The starting design was a 124-residue nanobody that had no reliably predicted position on its target, a bacterial DUF1330 domain-containing protein. All structures and binding outcomes described here were computed, and none was measured.

Target sequence: MVGYLIANYRIEKTEAYEAYPPAVVPTILSYGGEVLVADYESEVVEGQASSVSIVLKFRSKDDALTWYNSSEYREIVHHRTDNSEGFVLFADEYAIP

Starting nanobody: QVQLVETGGGLVQPGGSLRLSCTASGFTSAFFSMNWVRQAPGKGLEWLSGISPFTGRTSYADSVKGRFTISRDNAKNTLYLQMNSLQPDDTAVYFCARGLVGRFGVNLGDFKYWGQGTQVTVSS

Computed backbone of the complex, before any changes:
């Protein structure tokens, strides 16, 4: 069952963050992930949210977790986590009966 | 090592066309806003056009809207500027510049990496 990573965050230290997109994308691709959304100027239409919206697609939540916990990703995740504020979550695809 | 190299400049007659190229090395251009800027003789820098990271949304200065088209070939890590209907006032050195990672911005102060430029001369 396809799984998604959904992230929404604000970049707080722009120069320090700049290393993250070039470092993270190869790790996503090497674990079979696909970048569906990378919008750094998202429009918030309701509620509290931030300008950076990311959606990644993996073949399963397990594959997404394998990537997330991989040594390749853990070595570079600090470029995001040290320099931004927000959330990351995993969700299953909607399976229409 | 981040490098940007412009090519494609030259001499053209008024009404002519040129296509400029900017080949990026040392980084993946799709992750950054990429921009064209020019400097006419004795003038300051003028932002012309930009393409946003990821989505590829384009923007243009009023002075070139409708005549110039920015594009990017991610497989070749190359930015293009198609310039049509060129006039003598378009004579300038044309630079490509790397803007912000992940976001779009037209503020020249945000551009930390520039090419050496390519001369475009429009002369009757």
């Amino acid at each position: 069952m396809v799984g998604y990573l959904i992230a929404n965050y604000r970049i707080e230290k722009t120069e320090a963050y700049e290393a993250y997109p070039p470092a993270v994308v190869p790790t996503i691709l090497s674990y079979g992930g696909e970048v569906l959304v990378a919008d750094y100027e998202s429009e918030v239409v309701e509620g509290q949210a931030s300008s950076v919206s990311i959606v990644l697609k993996f073949r399963s939540k397990d594959d997404a977790l394998t990537w997330y916990n991989s040594s390749e990703y853990r070595e570079i995740v600090h470029h995001r986590t040290d320099n931004s504020e927000g959330f990351v979550l995993f969700a299953d695809e909607y399976a229409i009966p | 090592q981040v490098q940007l190299v412009e090519t494609g400049g030259g001499l053209v007659q008024p009404g002519g066309s040129l296509r400029l190229s900017c080949t990026a090395s040392g980084f993946t251009s799709a992750f950054f806003s990429m921009n064209w800027v020019r400097q006419a003789p004795g003038k300051g820098l003028e932002w012309l056009s930009g393409i946003s990271p990821f989505t590829g949304r384009t923007s243009y200065a009023d002075s070139v809207k409708g005549r110039f088209t920015i594009s990017r070939d991610n497989a070749k890590n190359t930015l293009y500027l198609q310039m049509n209907s060129l006039q003598p006032d378009d004579t300038a050195v044309y630079f490509c510049a790397r803007g912000l990672v992940g976001r779009f911005g037209v503020n020249l102060g945000d551009f930390k990496y520039w090419g050496q430029g390519t001369q475009v001369t429009v002369s009757s």

Residues are numbered sequentially along each chain, without an antibody scheme. All mutations were in the binder, and each mutant was built on the running best and compared with it.

Phe32→Trp/Val101→Leu was expected to lower affinity for the target. Both mutations enlarged a hydrophobic side chain, one in CDR1 and one in CDR3. Neither design could be placed reliably, so contacts did not explain the difference, and the start remained the running best.

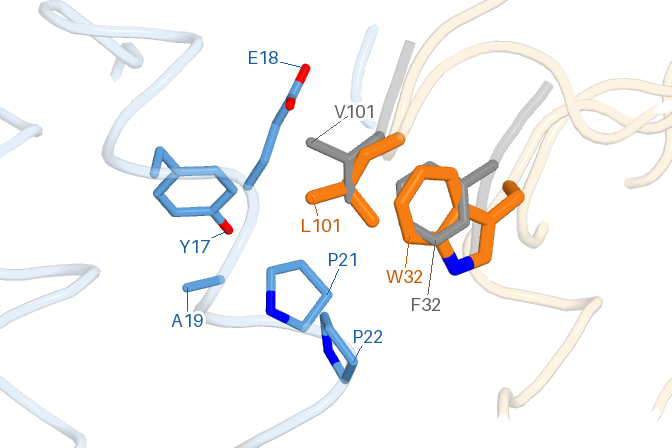
Val101→Leu and Phe32→Trp, with old side chains in gray, new ones in orange, and target residues including Tyr17, Glu18 and Pro21 in blue. Here and below, any dashes link polar atoms that lie close in one sampled model; a bond that most other predictions lack is treated as absent in the text.

The predicted outcome of Phe54→Leu/Gly102→Tyr was a loss of binding. CDR2 gave up an aromatic ring, while CDR3 gained one in place of a flexible glycine. Again there was no dependable structure to interpret, and the start was kept.

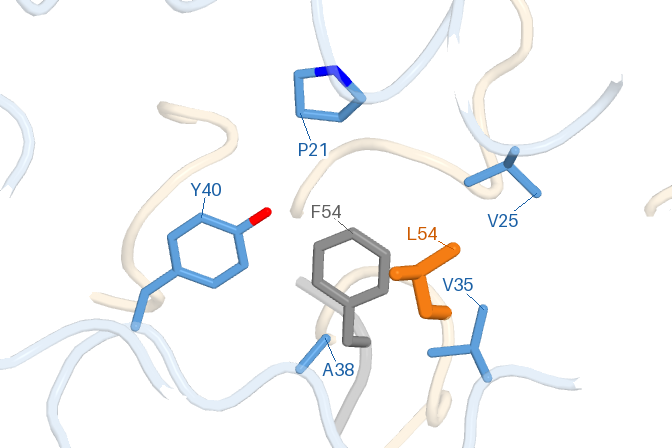
Phe54→Leu with target residues including Val25, Ala38 and Tyr40.

Once the binder acquired Ser29→Phe/Phe104→Ile/Val106→Asp, the complex was predicted to be far more stable. A defined pose emerged, in which Ile104 of CDR3 lay against target Glu41 and made a backbone hydrogen bond to it. Phe29 in CDR1 and Asp106 in CDR3 had no persistent contact with the target, though they may have shaped the loops. The gain could not be assigned to any one mutation, and all three were carried forward in the new running best.

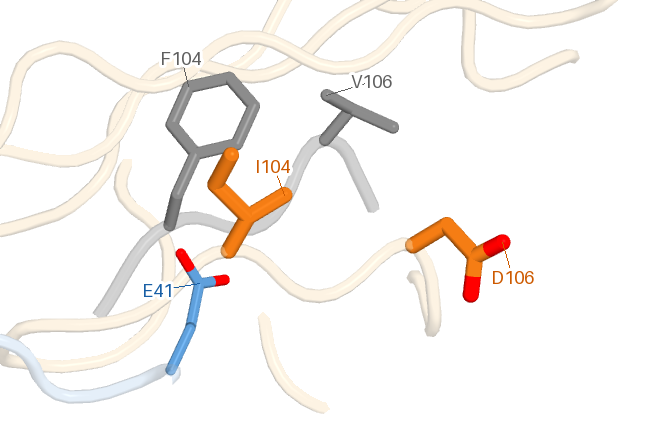
Phe104→Ile and Val106→Asp with target Glu41.

With Val101→Tyr/Lys112→Tyr, the binder's modelled hold loosened greatly. In the running best, CDR3 had gripped a target helix, with Val101 against its Tyr17, Glu18 and Pro21, and Lys112 in a salt bridge with its Glu15. The mutant had no clear pose. One tyrosine may have crowded the helix, and the other could not replace lysine's charge.

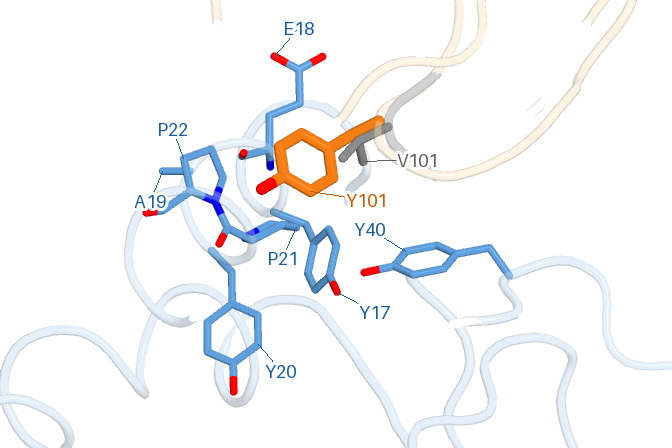
Val101→Tyr overlaid on the earlier pose, with target residues including Tyr17, Glu18 and Pro21.

Thr28→Val/Arg103→Ser was expected to lower affinity sharply. In CDR1, Val28 rested on target Pro22, which threonine had only grazed. In CDR3, Arg103 had lain against target Tyr40 and Glu41, whereas serine hydrogen-bonded to the backbone of the former and still touched the latter. Elsewhere, binder Val101 gained contact with target Tyr40, and binder Thr55 lost contact with target Asp39. The new contacts perhaps failed to make up for losing a long, positive side chain beside an acidic surface.

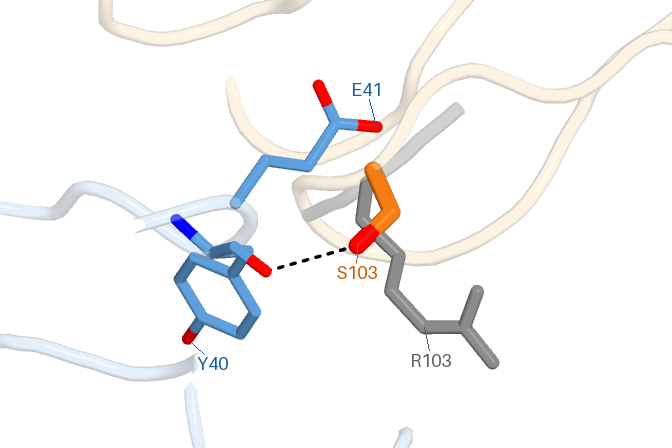
Arg103→Ser with target Tyr40 and Glu41.

The computed outcome of Ser52→Arg/Phe54→Leu/Arg103→Trp was a large loss of binding. In CDR2, Ser52 had brushed target Glu41 and Phe54 had packed against target Ala38 and Tyr40, while Arg103 had met the same target loop from CDR3. The mutant could not be positioned with confidence. Any attraction between the new arginine and the acidic loop was apparently outweighed by crowding or lost packing.

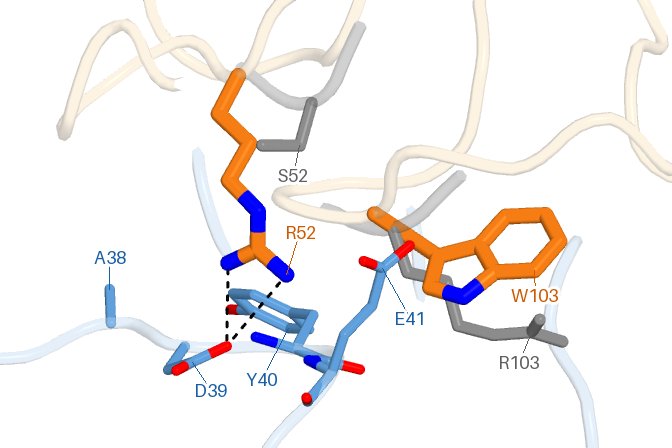
Arg103→Trp and Ser52→Arg with target Ala38, Asp39, Tyr40 and Glu41.

When the binder took on Thr28→Pro/Leu100→Gly/Ile104→Leu, the modelled complex became much less stable. Thr28 and Leu100 had made only glancing contact with target Pro22 and Thr14, respectively, while Ile104 had engaged target Glu41. Leucine could in principle make the same backbone hydrogen bond, yet the pose became uncertain. All three mutations alter backbone preferences, so a change in loop shape was a possible cause.

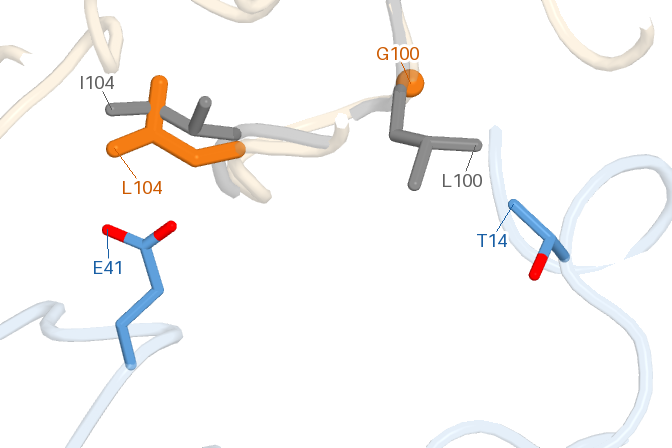
Ile104→Leu and Leu100→Gly overlaid on the earlier pose, with target Thr14 and Glu41.

With Phe31→Asn/Phe54→Ile, the predicted hold weakened severely. Phe31 in CDR1 had covered target Pro21, Pro22 and Val25, a nonpolar patch well suited to an aromatic ring, and Phe54 had covered target Ala38 and Tyr40. No trustworthy pose remained, plausibly because a polar amide and a smaller, branched side chain could not supply that packing.

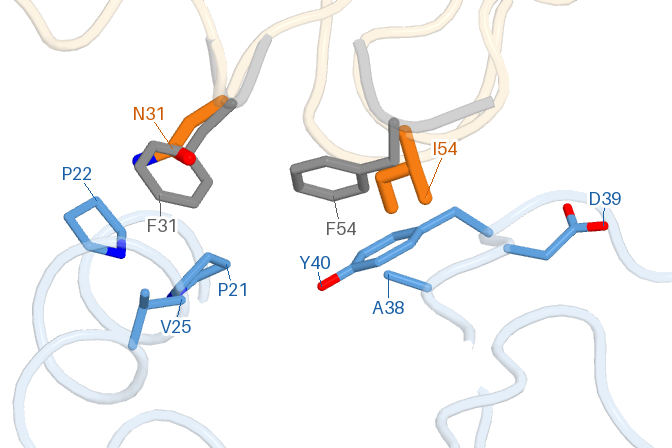
Phe31→Asn and Phe54→Ile overlaid on the earlier pose, with target residues including Pro21, Pro22, Ala38 and Tyr40.

Phe32→Thr/Phe54→Leu/Gly102→Pro was expected to reduce affinity greatly. Phe32 had leaned on target Glu18, Phe54 on target Ala38 and Tyr40, and Gly102 had just reached that tyrosine. The mutant's placement was unresolved. Either missing ring could have mattered, as could proline's restriction of the CDR3 backbone.

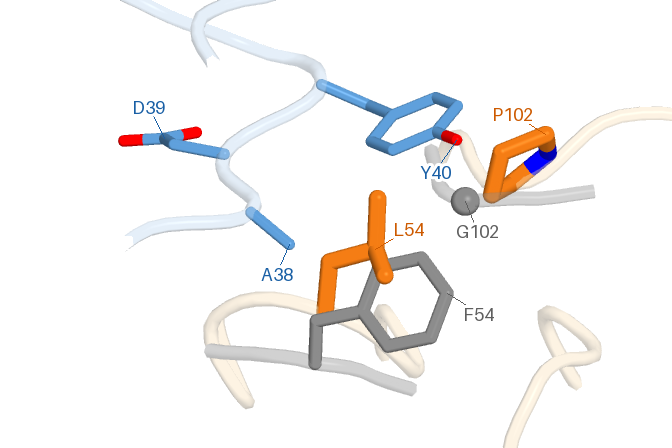
Phe54→Leu and Gly102→Pro overlaid on the earlier pose, with target Ala38, Asp39 and Tyr40.

The outcome of Phe32→Lys/Arg103→Trp was a steep loss of predicted binding. A positive charge replaced the ring beside target Glu18, and a ring replaced the positive charge beside target Tyr40 and Glu41. Lysine might have been expected to pair with the glutamate, but no settled pose supported this. The positions of rings and charges seemed to matter even with net charge unchanged.

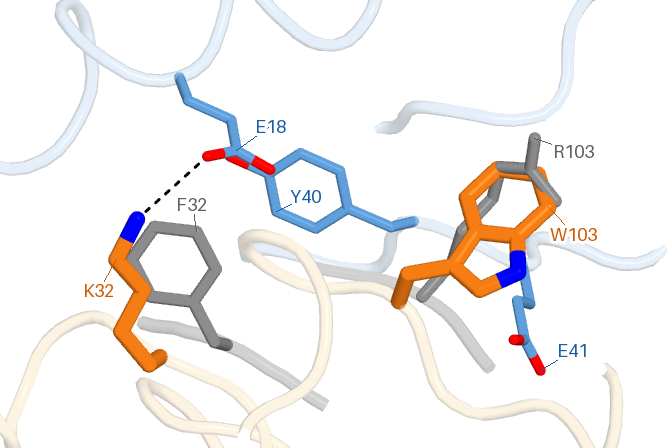
Arg103→Trp and Phe32→Lys with target Glu18, Tyr40 and Glu41.

After the binder acquired Ser52→Tyr/Arg98→His/Gly102→Glu, the complex was computed to be far less stable. Arg98 in CDR3 had formed a salt bridge with target Glu18, which a shorter, mostly neutral histidine would struggle to keep. Ser52 and Gly102, previously skimming target Glu41 and Tyr40 respectively, both grew, and the new glutamate may have been repelled by the acidic surface. The pose was too uncertain to separate these effects.

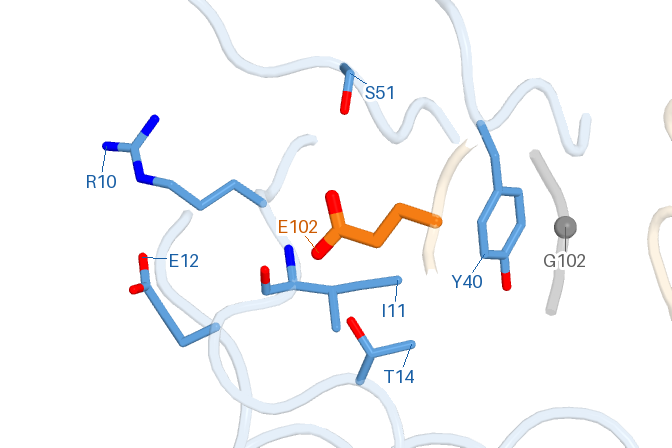
Gly102→Glu overlaid on the earlier pose, with target residues including Ile11, Glu12, Thr14 and Tyr40.

With Phe54→Val/Arg98→His/Ile104→Arg, the modelled grip slackened drastically. The mutations replaced the ring on target Ala38 and Tyr40, the salt-bridge partner of target Glu18, and the side chain resting on target Glu41. No convincing pose was found, and a new arginine near the acidic loop apparently could not compensate.

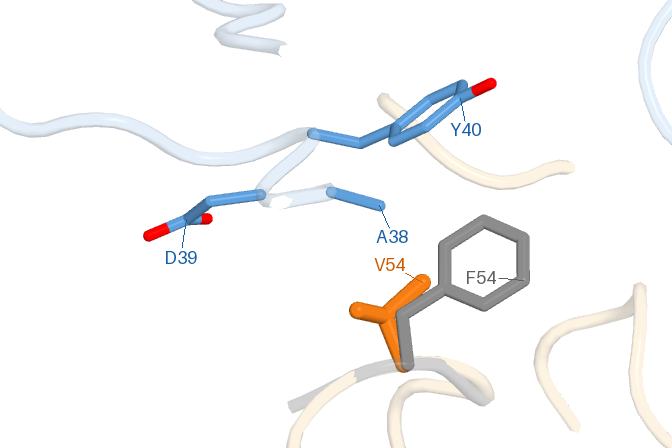
Phe54→Val overlaid on the earlier pose, with target Ala38, Asp39 and Tyr40.

Phe31→Gly/Arg57→Tyr was expected to cut affinity heavily. Glycine left no side chain to cover target Pro21, Pro22 and Val25. Tyrosine removed the charge with which Arg57 in CDR2 had formed salt bridges to target Asp39 and Glu41. Either loss could have explained why the mutant lacked a defined position.

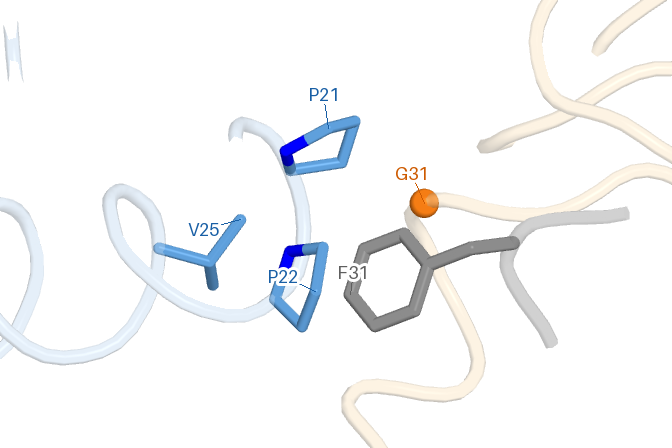
Phe31→Gly with target Pro21, Pro22 and Val25.

The modelled outcome of Phe32→Asn/Ile104→Arg was a major loss of binding. Phe32 and Ile104 had packed against target Glu18 and Glu41, respectively, and their polar replacements gave no reliable pose. Glutamate has a nonpolar stem as well as a charged tip, which may be why hydrophobic neighbours of the right shape suited it.

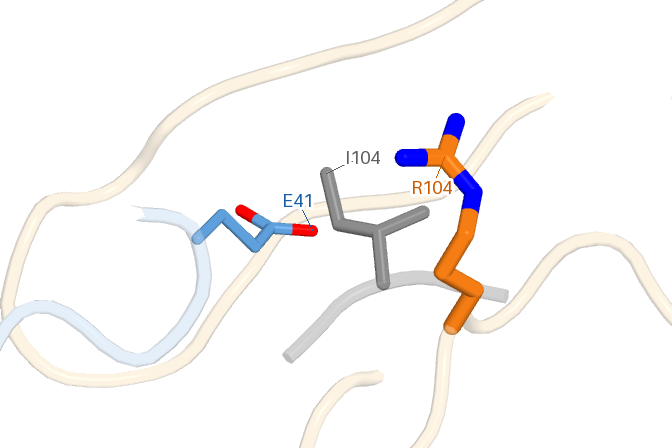
Ile104→Arg overlaid on the earlier pose, with target Glu41.

When the binder carried Phe32→Arg/Gly102→Phe, the predicted complex was much less stable. The ring on target Glu18 was removed again, and a bulky side chain appeared where glycine had lightly touched target Tyr40. Lost packing or a crowded CDR3 was plausible, but the mutant's position was too doubtful to tell.

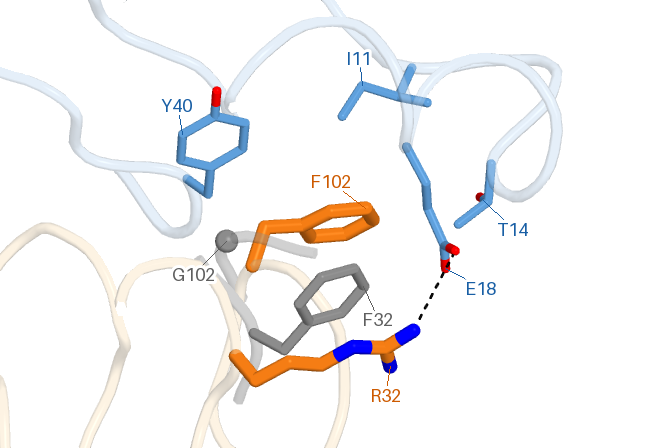
Gly102→Phe and Phe32→Arg with target Ile11, Thr14, Glu18 and Tyr40.

With Thr28→Trp/Lys112→His, the computed hold loosened sharply. Tryptophan added bulk where threonine had only skirted target Pro22, and histidine was unlikely to sustain lysine's salt bridge to target Glu15. The binder had no firm placement, and the running best was still Ser29→Phe/Phe104→Ile/Val106→Asp.

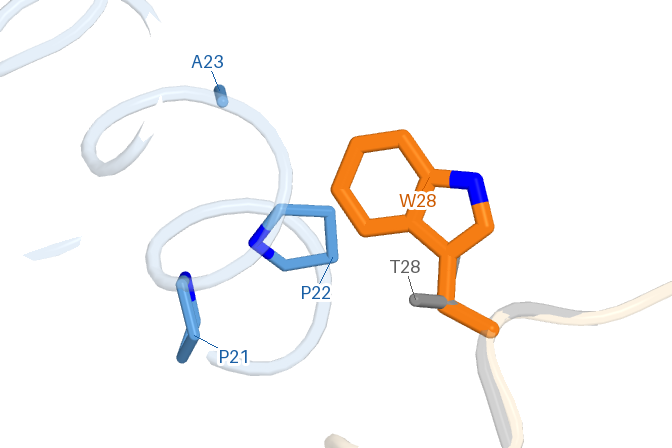
Thr28→Trp overlaid on the earlier pose, with target Pro21, Pro22 and Ala23.

Ser52→Asn/Gly105→Ser was expected to raise affinity for the target. Where Ser52 had scarcely reached target Glu41, the slightly longer asparagine formed a hydrogen bond to it. Position 105 in CDR3 made no lasting target contact before or after, but nearby binder Arg103 gained a hydrogen bond to target Thr14. The new bonds offered a likely explanation, although Ser105 may have contributed through loop shape. Both mutations joined the running best.

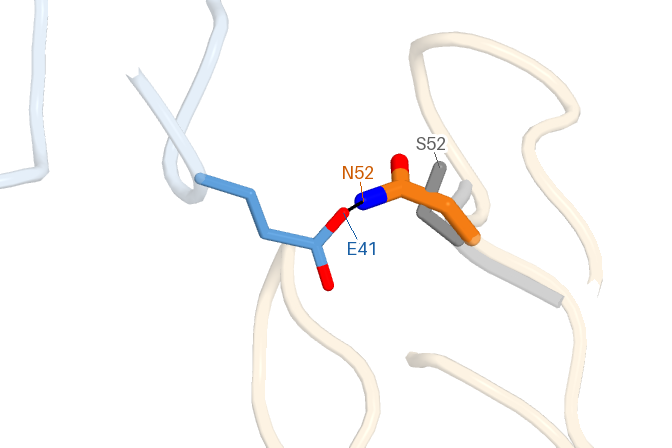
Ser52→Asn with target Glu41.

The predicted outcome of Phe31→Leu/Phe32→Leu/Asn52→Phe was a large loss of binding. Leucines replaced the rings at position 31, over target Pro21, Pro22 and Val25, and at position 32, against target Glu18. Phenylalanine could not reproduce asparagine's hydrogen bond to target Glu41. The pose became indeterminate, and the cost of the leucines could not be separated from that of Phe52.

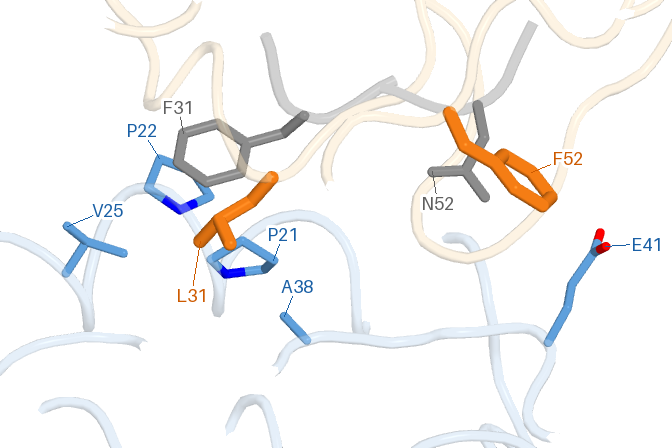
Phe31→Leu and Asn52→Phe with target residues including Pro21, Pro22, Val25 and Glu41.

Once the binder acquired Phe32→Tyr/Lys112→Phe, the complex was modelled as far less stable. Tyr32 only grazed target Glu18, against which phenylalanine had packed, and Phe112 merely brushed target Glu15 in place of lysine's salt bridge. The missing charge was a likely contributor, consistent with the other Lys112 mutants, though the added hydroxyl may also have disturbed packing. The mutations were not kept.

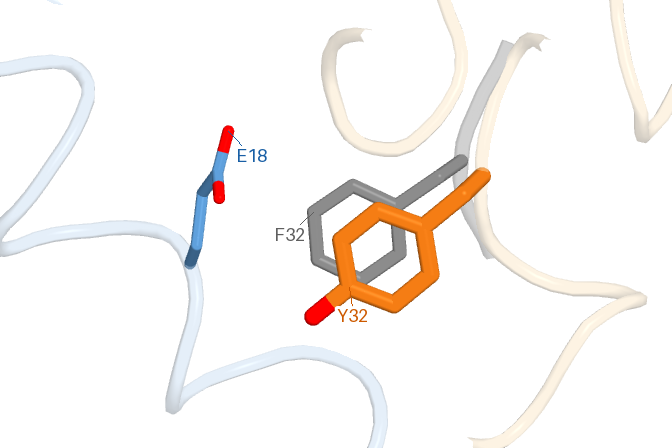
Phe32→Tyr with target Glu18.

The best design overall carried Ser29→Phe/Ser52→Asn/Phe104→Ile/Gly105→Ser/Val106→Asp. It was predicted to bind far better than the start, with an interface modelled at moderate confidence.

Final nanobody: QVQLVETGGGLVQPGGSLRLSCTASGFTFAFFSMNWVRQAPGKGLEWLSGINPFTGRTSYADSVKGRFTISRDNAKNTLYLQMNSLQPDDTAVYFCARGLVGRISDNLGDFKYWGQGTQVTVSS

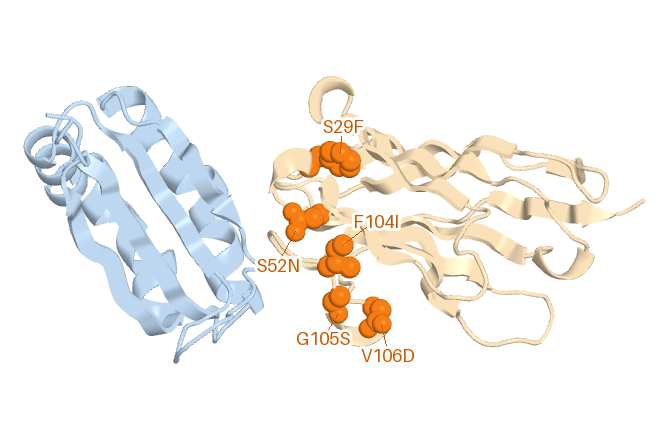
The whole final complex, with the target in pale blue, the binder in pale orange, and side chains that differ from the start as orange spheres.

The predictions favored a binder that met this target's acidic residues with positive charges and its nonpolar patches with closely fitting hydrophobic groups. Binder Arg57, Arg98 and Lys112 formed salt bridges with target Glu41, Glu18 and Glu15, respectively. Phenylalanine suited binder position 31 over target Pro21, Pro22 and Val25, position 32 against target Glu18, and position 54 against target Ala38 and Tyr40. The binder's compact Val101 fitted against target Glu18 and Pro21.

Around target Glu41, the favored binder residues were a small hydrogen-bond donor, Asn52, a branched hydrophobic residue bonding through its backbone, Ile104, and the long, positive Arg103, which also reached target Tyr40 and Thr14. The predictions disfavored mutants that removed the positive charges, replaced the interface phenylalanines, put bulk at binder position 52 or 101, or gave up binder Gly102. Because every mutant combined mutations, these preferences described the set more securely than any single position.